Designing a minibinder for elongation factor 1-beta

How can a small helical protein cover exposed, oily side chains while also satisfying the polar groups beside them? That is the problem at this site on elongation factor 1-beta from Methanomassiliicoccales, where strands and loops place a phenylalanine, leucines and a methionine near amides and acids.

The target sequence: MGTVAATYSLMPEDTEFDFQALIAQLPSLVPANVKVAKAEIKPLAFGLKKLETAFVMEDAPGLVDKLEEALRAVPGIQNVETEQVSLL

The starting 72-residue binder: SSNFATTVRILKKNLRKYLRKLLDKYGEEKAVEIVEEDMRKNLGRELYEERMREFEKELRRQLRERRFRRRR

Computed backbone of the complex, before any changes:
Amino acid sequence: MGTVAATYSLMPEDTEFDFQALIAQLPSLVPANVKVAKAEIKPLAFGLKKLETAFVMEDAPGLVDKLEEALRAVPGIQNVETEQVSLL
Amino acid sequence: SSNFATTVRILKKNLRKYLRKLLDKYGEEKAVEIVEEDMRKNLGRELYEERMREFEKELRRQLRERRFRRRR
Repeated sequence: MGTVAATYSLMPEDTEFDFQALIAQLPSLVPANVKVAKAEIKPLAFGLKKLETAFVMEDAPGLVDKLEEALRAVPGIQNVETEQVSLL
Repeated sequence: SSNFATTVRILKKNLRKYLRKLLDKYGEEKAVEIVEEDMRKNLGRELYEERMREFEKELRRQLRERRFRRRR
């Protein structure tokens, strides 16, 4: 049984998105046994920002997919870009 | 996997809003300076060249729009 690390960029449609609220909700938003390892607000362009976020979880069938579904379901997030998924 | 097309769409939509605001606030010369610096700082070299062409197209569109409004 291995451990998976996954990093994503979450991009809102506009500049008014409340990233701090999303960061606070991440622990309850993710599937069970997924830990939030990083959440950093970074510039994207044209006044828009993104959330660079990383997670650590068990290498279990479908768990990464459930995580990604949860991230894509966040109201106001228009794109979830996978930066890296690695077995540790 | 990358969702590049969606990212490009988001950037294009936000450039339109951003440029409109800058033109209203600062006028053409300063607005161009600000947008070019934003692209240089926040976009990689490959994306910068493609986005510069899109910026020039959007700038021309908004300047044309403003000329018609100001003639009223």

All structures and binding effects here are computed, and none are measured. Each trial is compared with the parent sequence, meaning the best design so far.

1. What happens with Thr6Ile and Leu11Phe, both in the binder's first helix? Predicted affinity is far lower. In the parent sequence, Thr6 rests against target Asn79, and Leu11 against target Leu44 and Phe46. The variant cannot be placed reliably, so neither substitution can be singled out.

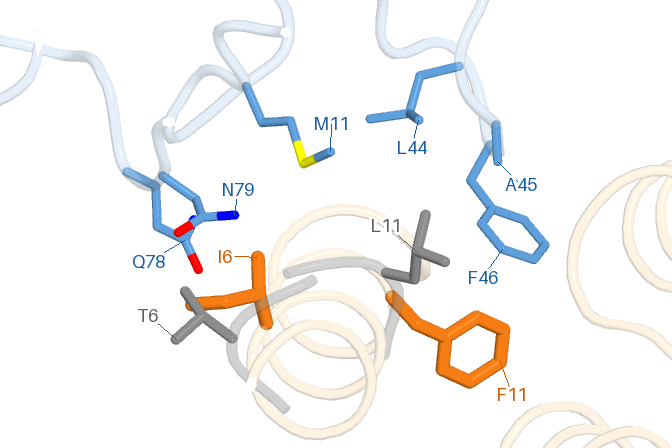
Thr6Ile and Leu11Phe near target Leu44, Phe46 and Asn79, with old side chains gray, new ones orange and target residues blue. Throughout, dashed lines are the polar contacts of just the one model drawn; the text counts only contacts that most of the models share.

2. How does Leu11Phe fare alone? It comes out far behind in the prediction, again with no dependable bound arrangement. A rigid ring may be hard to fit where leucine meets target Leu44 and Phe46, at least in this sequence.

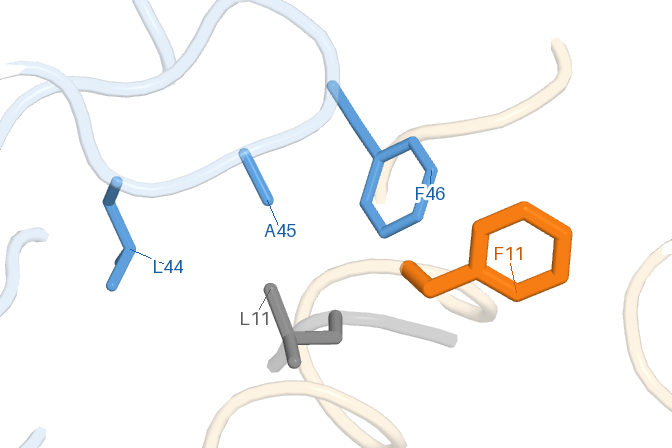
Leu11Phe beside target Leu44, Ala45 and Phe46.

3. What if Leu11Phe comes with Arg66Gly, in the third helix? The pair gives a predicted gain, and both are carried forward. Phe11 keeps leucine's partners and also reaches target Met11 and Leu48, covering more nonpolar surface. Binder Thr6 picks up target Gln78, and binder Ile10 picks up target Met11. Position 66 has no lasting contact before or after, so the contacts do not explain why glycine there changes how Phe11 fares.

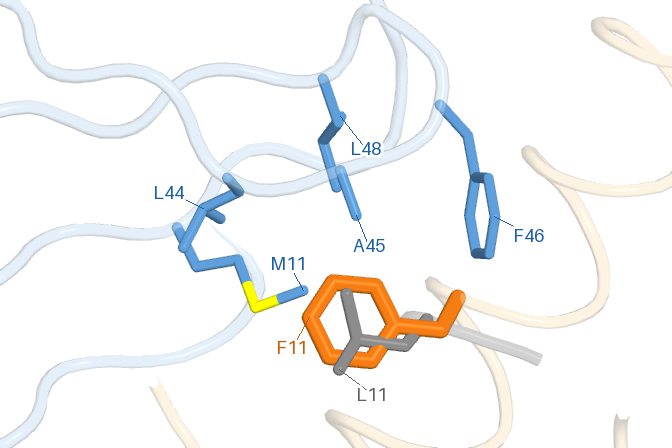
Leu11Phe among target Met11, Leu44, Ala45, Phe46 and Leu48.

4. What comes of Asn3Val in the first helix with Leu43Arg in a loop? The predicted loss is large, and the binder's placement becomes uncertain. Asn3 hydrogen-bonds to target Glu81 and, through backbone, to target Asn79, while Leu43 grazes target Ala45. Removing a polar side chain or bringing charge near nonpolar surface could each be responsible.

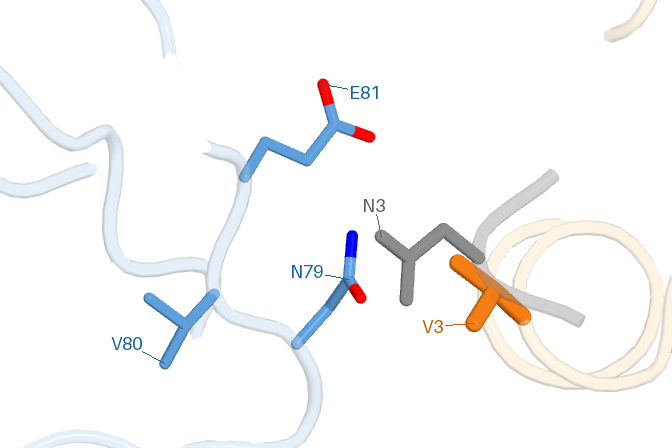
Asn3Val with target Asn79, Val80 and Glu81.

5. How does the first helix take Leu15Glu? By the model, the variant is far less likely to bind. Leu15 lies against target Phe46, and with glutamate no convincing complex emerges. Burying a carboxylate beside that ring probably costs favorable interactions with water and returns little.

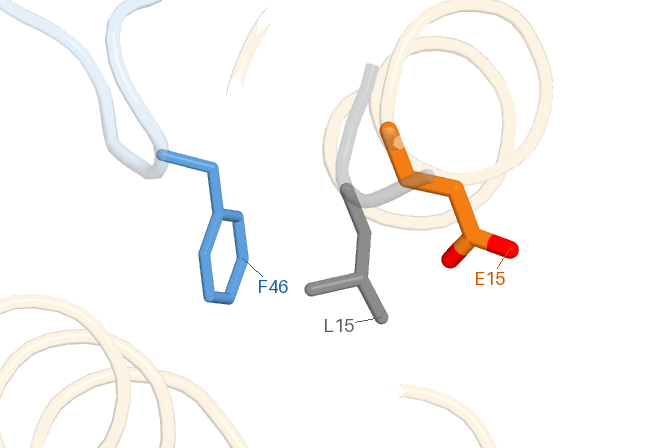
Leu15Glu next to target Phe46.

6. What about Asn3Thr with Tyr18Leu, in the same helix? The pair is far inferior by the score and has no well-defined position on the target. Threonine may be too short for Asn3's hydrogen bond to target Glu81, and leucine lacks the ring that Tyr18 sets against target Phe46. The two effects cannot be separated.

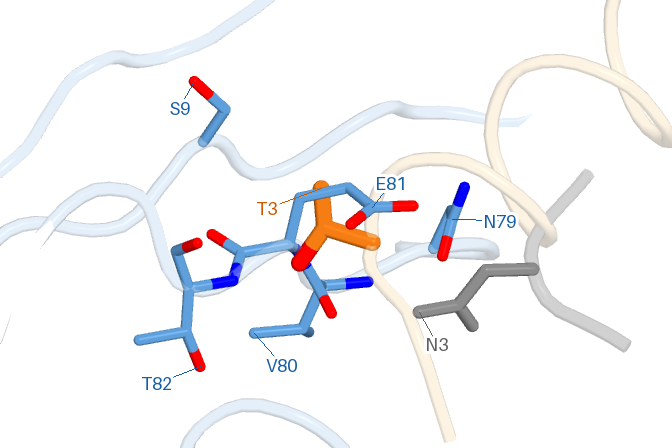
Asn3Thr, overlaid on the earlier complex, near target Asn79, Val80 and Glu81.

7. What does Leu15Phe do? Predicted affinity is about the same, so the parent sequence keeps leucine. Both side chains touch target Phe46, suggesting that either hydrophobic group can serve here.

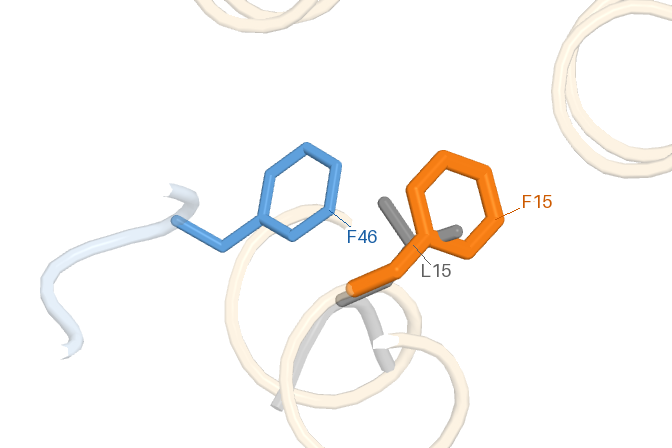
Leu15Phe beside target Phe46.

8. How do Asn42Leu in the second helix and Leu59Tyr in the third fare together? They bring a large predicted loss. Asn42 sits against target Leu44 and Ala45, while Leu59 only brushes target Phe46. The variant yields no trustworthy complex, leaving the cause open.

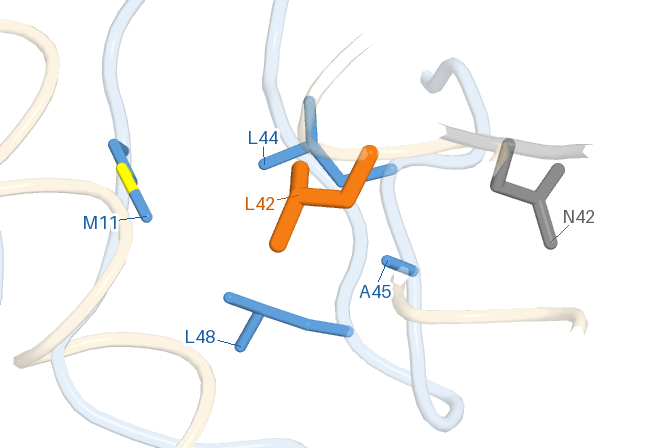
Asn42Leu, superimposed on the earlier complex, with target Met11, Leu44, Ala45 and Leu48.

9. What is the effect of Arg51Met, in the third helix? Predicted affinity is higher, and Met51 joins the parent sequence. Arginine makes no consistent contact, whereas methionine reaches target Phe46. Its flexible, nonpolar chain plausibly helps enclose the ring, outweighing the contact that binder Asn42 loses with target Ala45.

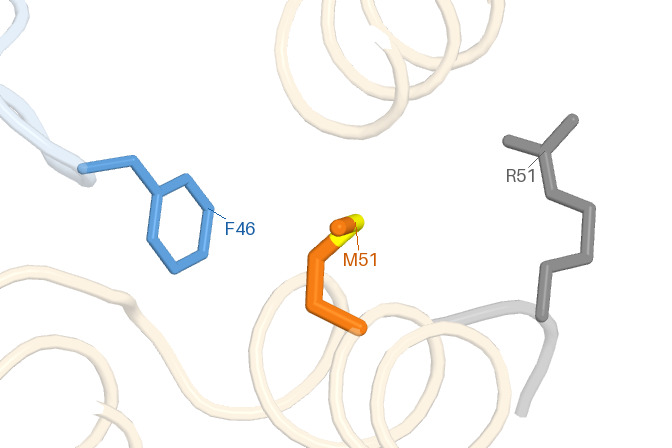
Arg51Met near target Phe46, with the old binder overlaid on the new complex.

10. What follows from Lys17Tyr in the first helix plus Asn42Met? The variant falls far behind in the prediction, with no settled binding geometry. Lys17 only skims target Asp14, and Asn42 leans on target Leu44. Both substitutions trade polarity for a more hydrophobic side chain, but either could carry the blame.

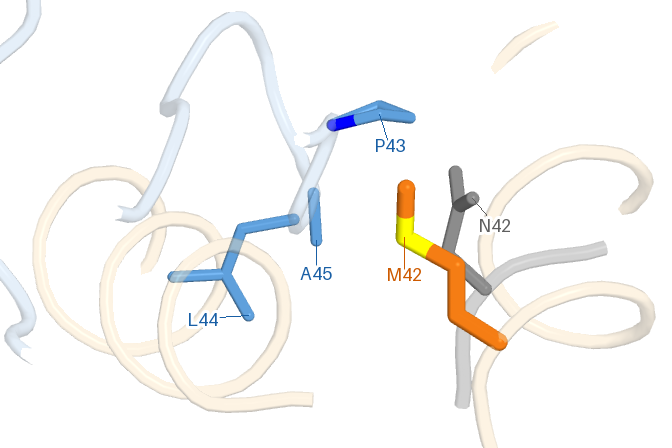
Asn42Met, laid over the earlier complex, with target Pro43, Leu44 and Ala45.

11. And Asn42Leu by itself? Predicted affinity is lower. Leucine keeps target Leu44 and adds target Ala45, but binder Phe11 loses that same alanine and binder Asp38 no longer nestles against target Phe46. The local addition seems to disturb the fit of its neighbors.

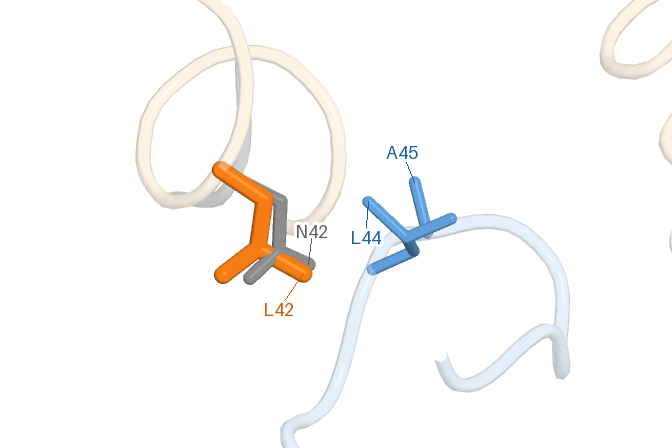
Asn42Leu beside target Leu44 and Ala45.

12. Where does Thr6Ile alone land? It draws about level in the prediction and is not kept. Both branched side chains rest on target Asn79, so threonine's hydroxyl appears to contribute little.

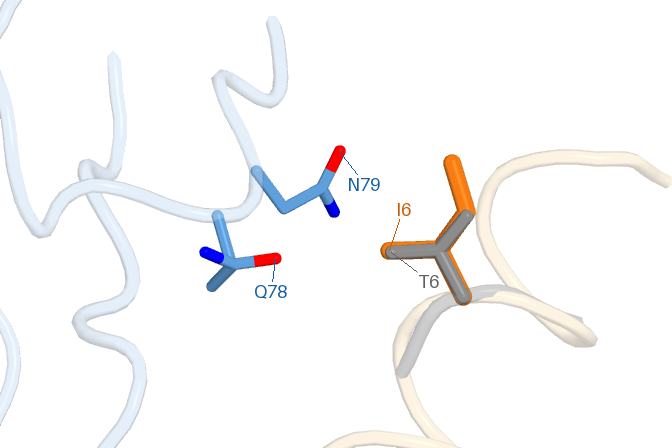
Thr6Ile near target Gln78 and Asn79.

13. What happens when Asn3His accompanies Asp38Thr, in the second helix? The model makes binding far less likely. His3 turns glancing contacts into a hydrogen bond with target Asn79 and closer contact with target Glu81, and binder Asn42 gains a hydrogen bond to the backbone of target Leu44. Thr38, however, keeps only target Ala45, giving up aspartate's contact with target Phe46 and its hydrogen bond to that residue's backbone. Binder Phe11 also loses target Ala45. The missing backbone bond is a likely cause, though it is not tested separately.

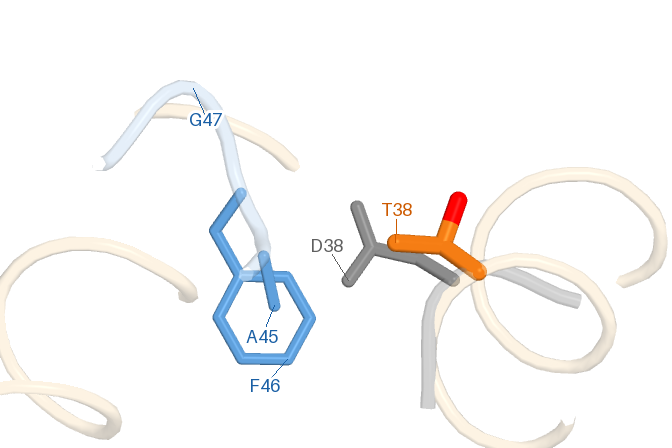
Asp38Thr with target Ala45, Phe46 and Gly47.

14. What do the neighboring substitutions Asn14Asp and Leu15Pro produce? The result is a large predicted loss, without a reliable complex. Asn14 hydrogen-bonds to the backbone of target Glu13 and touches target Leu48, while Leu15 meets target Phe46. Aspartate may be repelled by the target's acidic loop, and proline may break the binder's first helix.

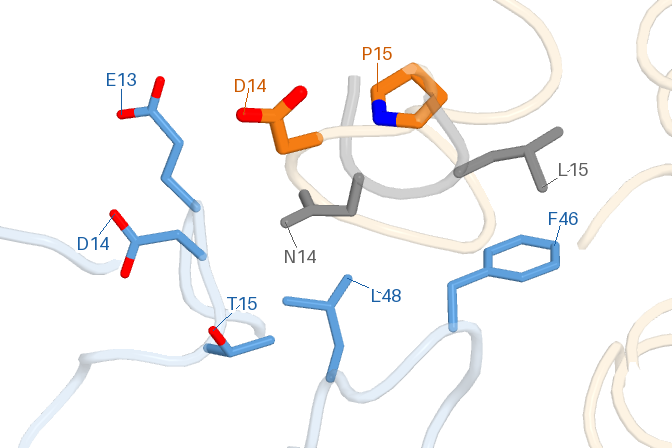
Asn14Asp and Leu15Pro, overlaid on the earlier complex, near target Glu13, Asp14, Phe46 and Leu48.

15. How does Asn14Trp compare? It is far inferior by the score. Tryptophan preserves the backbone bond to target Glu13 and the contact with target Leu48, and adds target Pro12, while binder Ile10 gains target Asn79. Yet binder Lys13 loses its salt bridge to target Glu13, and binder Phe11 loses target Ala45. The bulky ring may nudge the helix out of position.

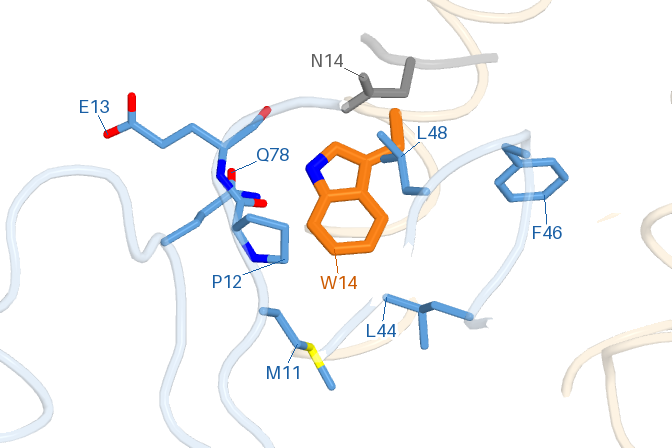
Asn14Trp among target Pro12, Glu13, Phe46 and Leu48.

16. What does Phe11Gln change? Predicted affinity drops sharply. Phenylalanine spans target Leu44, Ala45, Phe46 and Leu48, of which glutamine retains only Phe46. Binder Lys13 and Asn14 also lose their polar links to target Glu13, although binder Asn42 and Leu43 gain target Ala45. An amide appears to be poor cover for this oily patch.

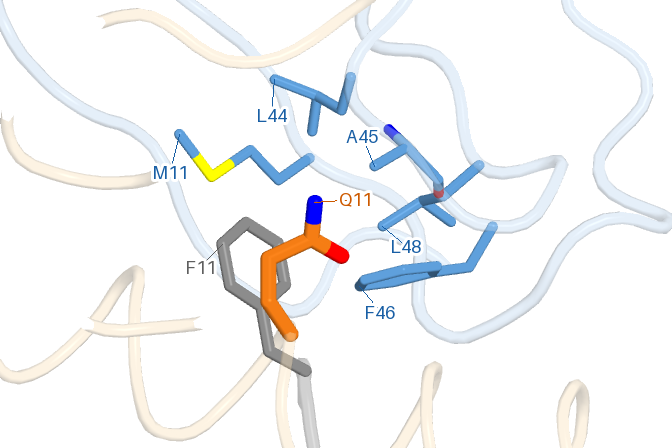
Phe11Gln with target Met11, Leu44, Ala45, Phe46 and Leu48.

17. How does Leu15Phe fare in the present parent sequence? It comes out ahead in the prediction and is kept. Position 15 still meets target Phe46, and now binder Leu43 does too. Binder Asn3 gains contact with target Glu81, and binder Asn14 with target Asp14. Only Arg51Met separates this from the neutral result in trial 7, which suggests that Met51 and Phe15 fit around the target's ring together.

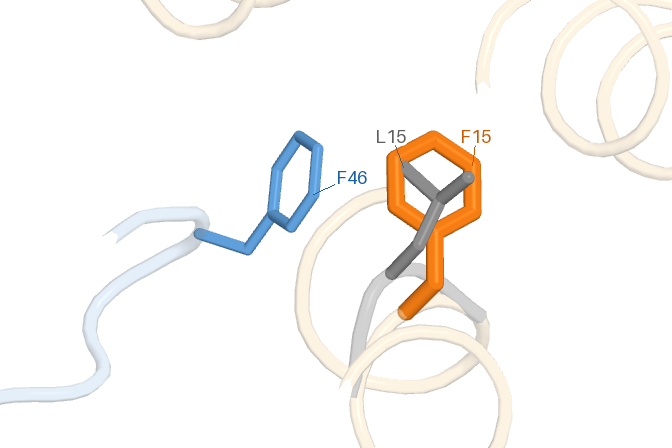
Leu15Phe next to target Phe46.

The best design carries Leu11Phe, Leu15Phe, Arg51Met and Arg66Gly. Its predicted affinity is far higher than that of the starting binder, and its interface is modelled with confidence.

The final sequence: SSNFATTVRIFKKNFRKYLRKLLDKYGEEKAVEIVEEDMRKNLGRELYEEMMREFEKELRRQLREGRFRRRR

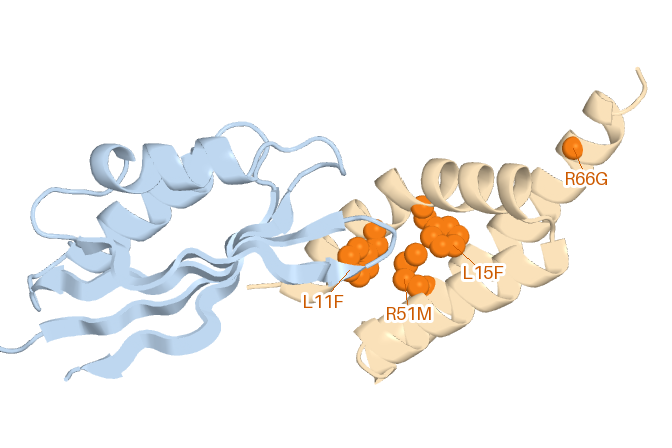
The whole final complex, with the target pale blue, the binder pale orange and side chains that differ from the start as orange spheres.

So what does this target want? The predictions favor a hydrophobic enclosure for target Phe46, built from binder Phe11, Phe15, Tyr18, Met39, Leu43 and Met51, with Phe11 also covering target Leu44, Ala45 and Leu48. The added rings depend on context: Phe11 appears in a predicted gain only alongside Gly66, and Phe15 only once Met51 is present.

Around that core, the favored designs keep polar side chains. Binder Asp38 and Asn14 hydrogen-bond to the target backbone at Phe46 and Glu13 respectively, binder Lys13 pairs with target Glu13, and binder Arg9 hydrogen-bonds to target Gln78. Binder position 42 does better with asparagine than leucine, while position 6 accepts threonine or isoleucine.

The predictions disfavor a polar amide at binder position 11, an acid at 15 and a bulky ring at 14. More broadly, they argue against substitutions that add a local contact at the expense of the packing and polar links around it.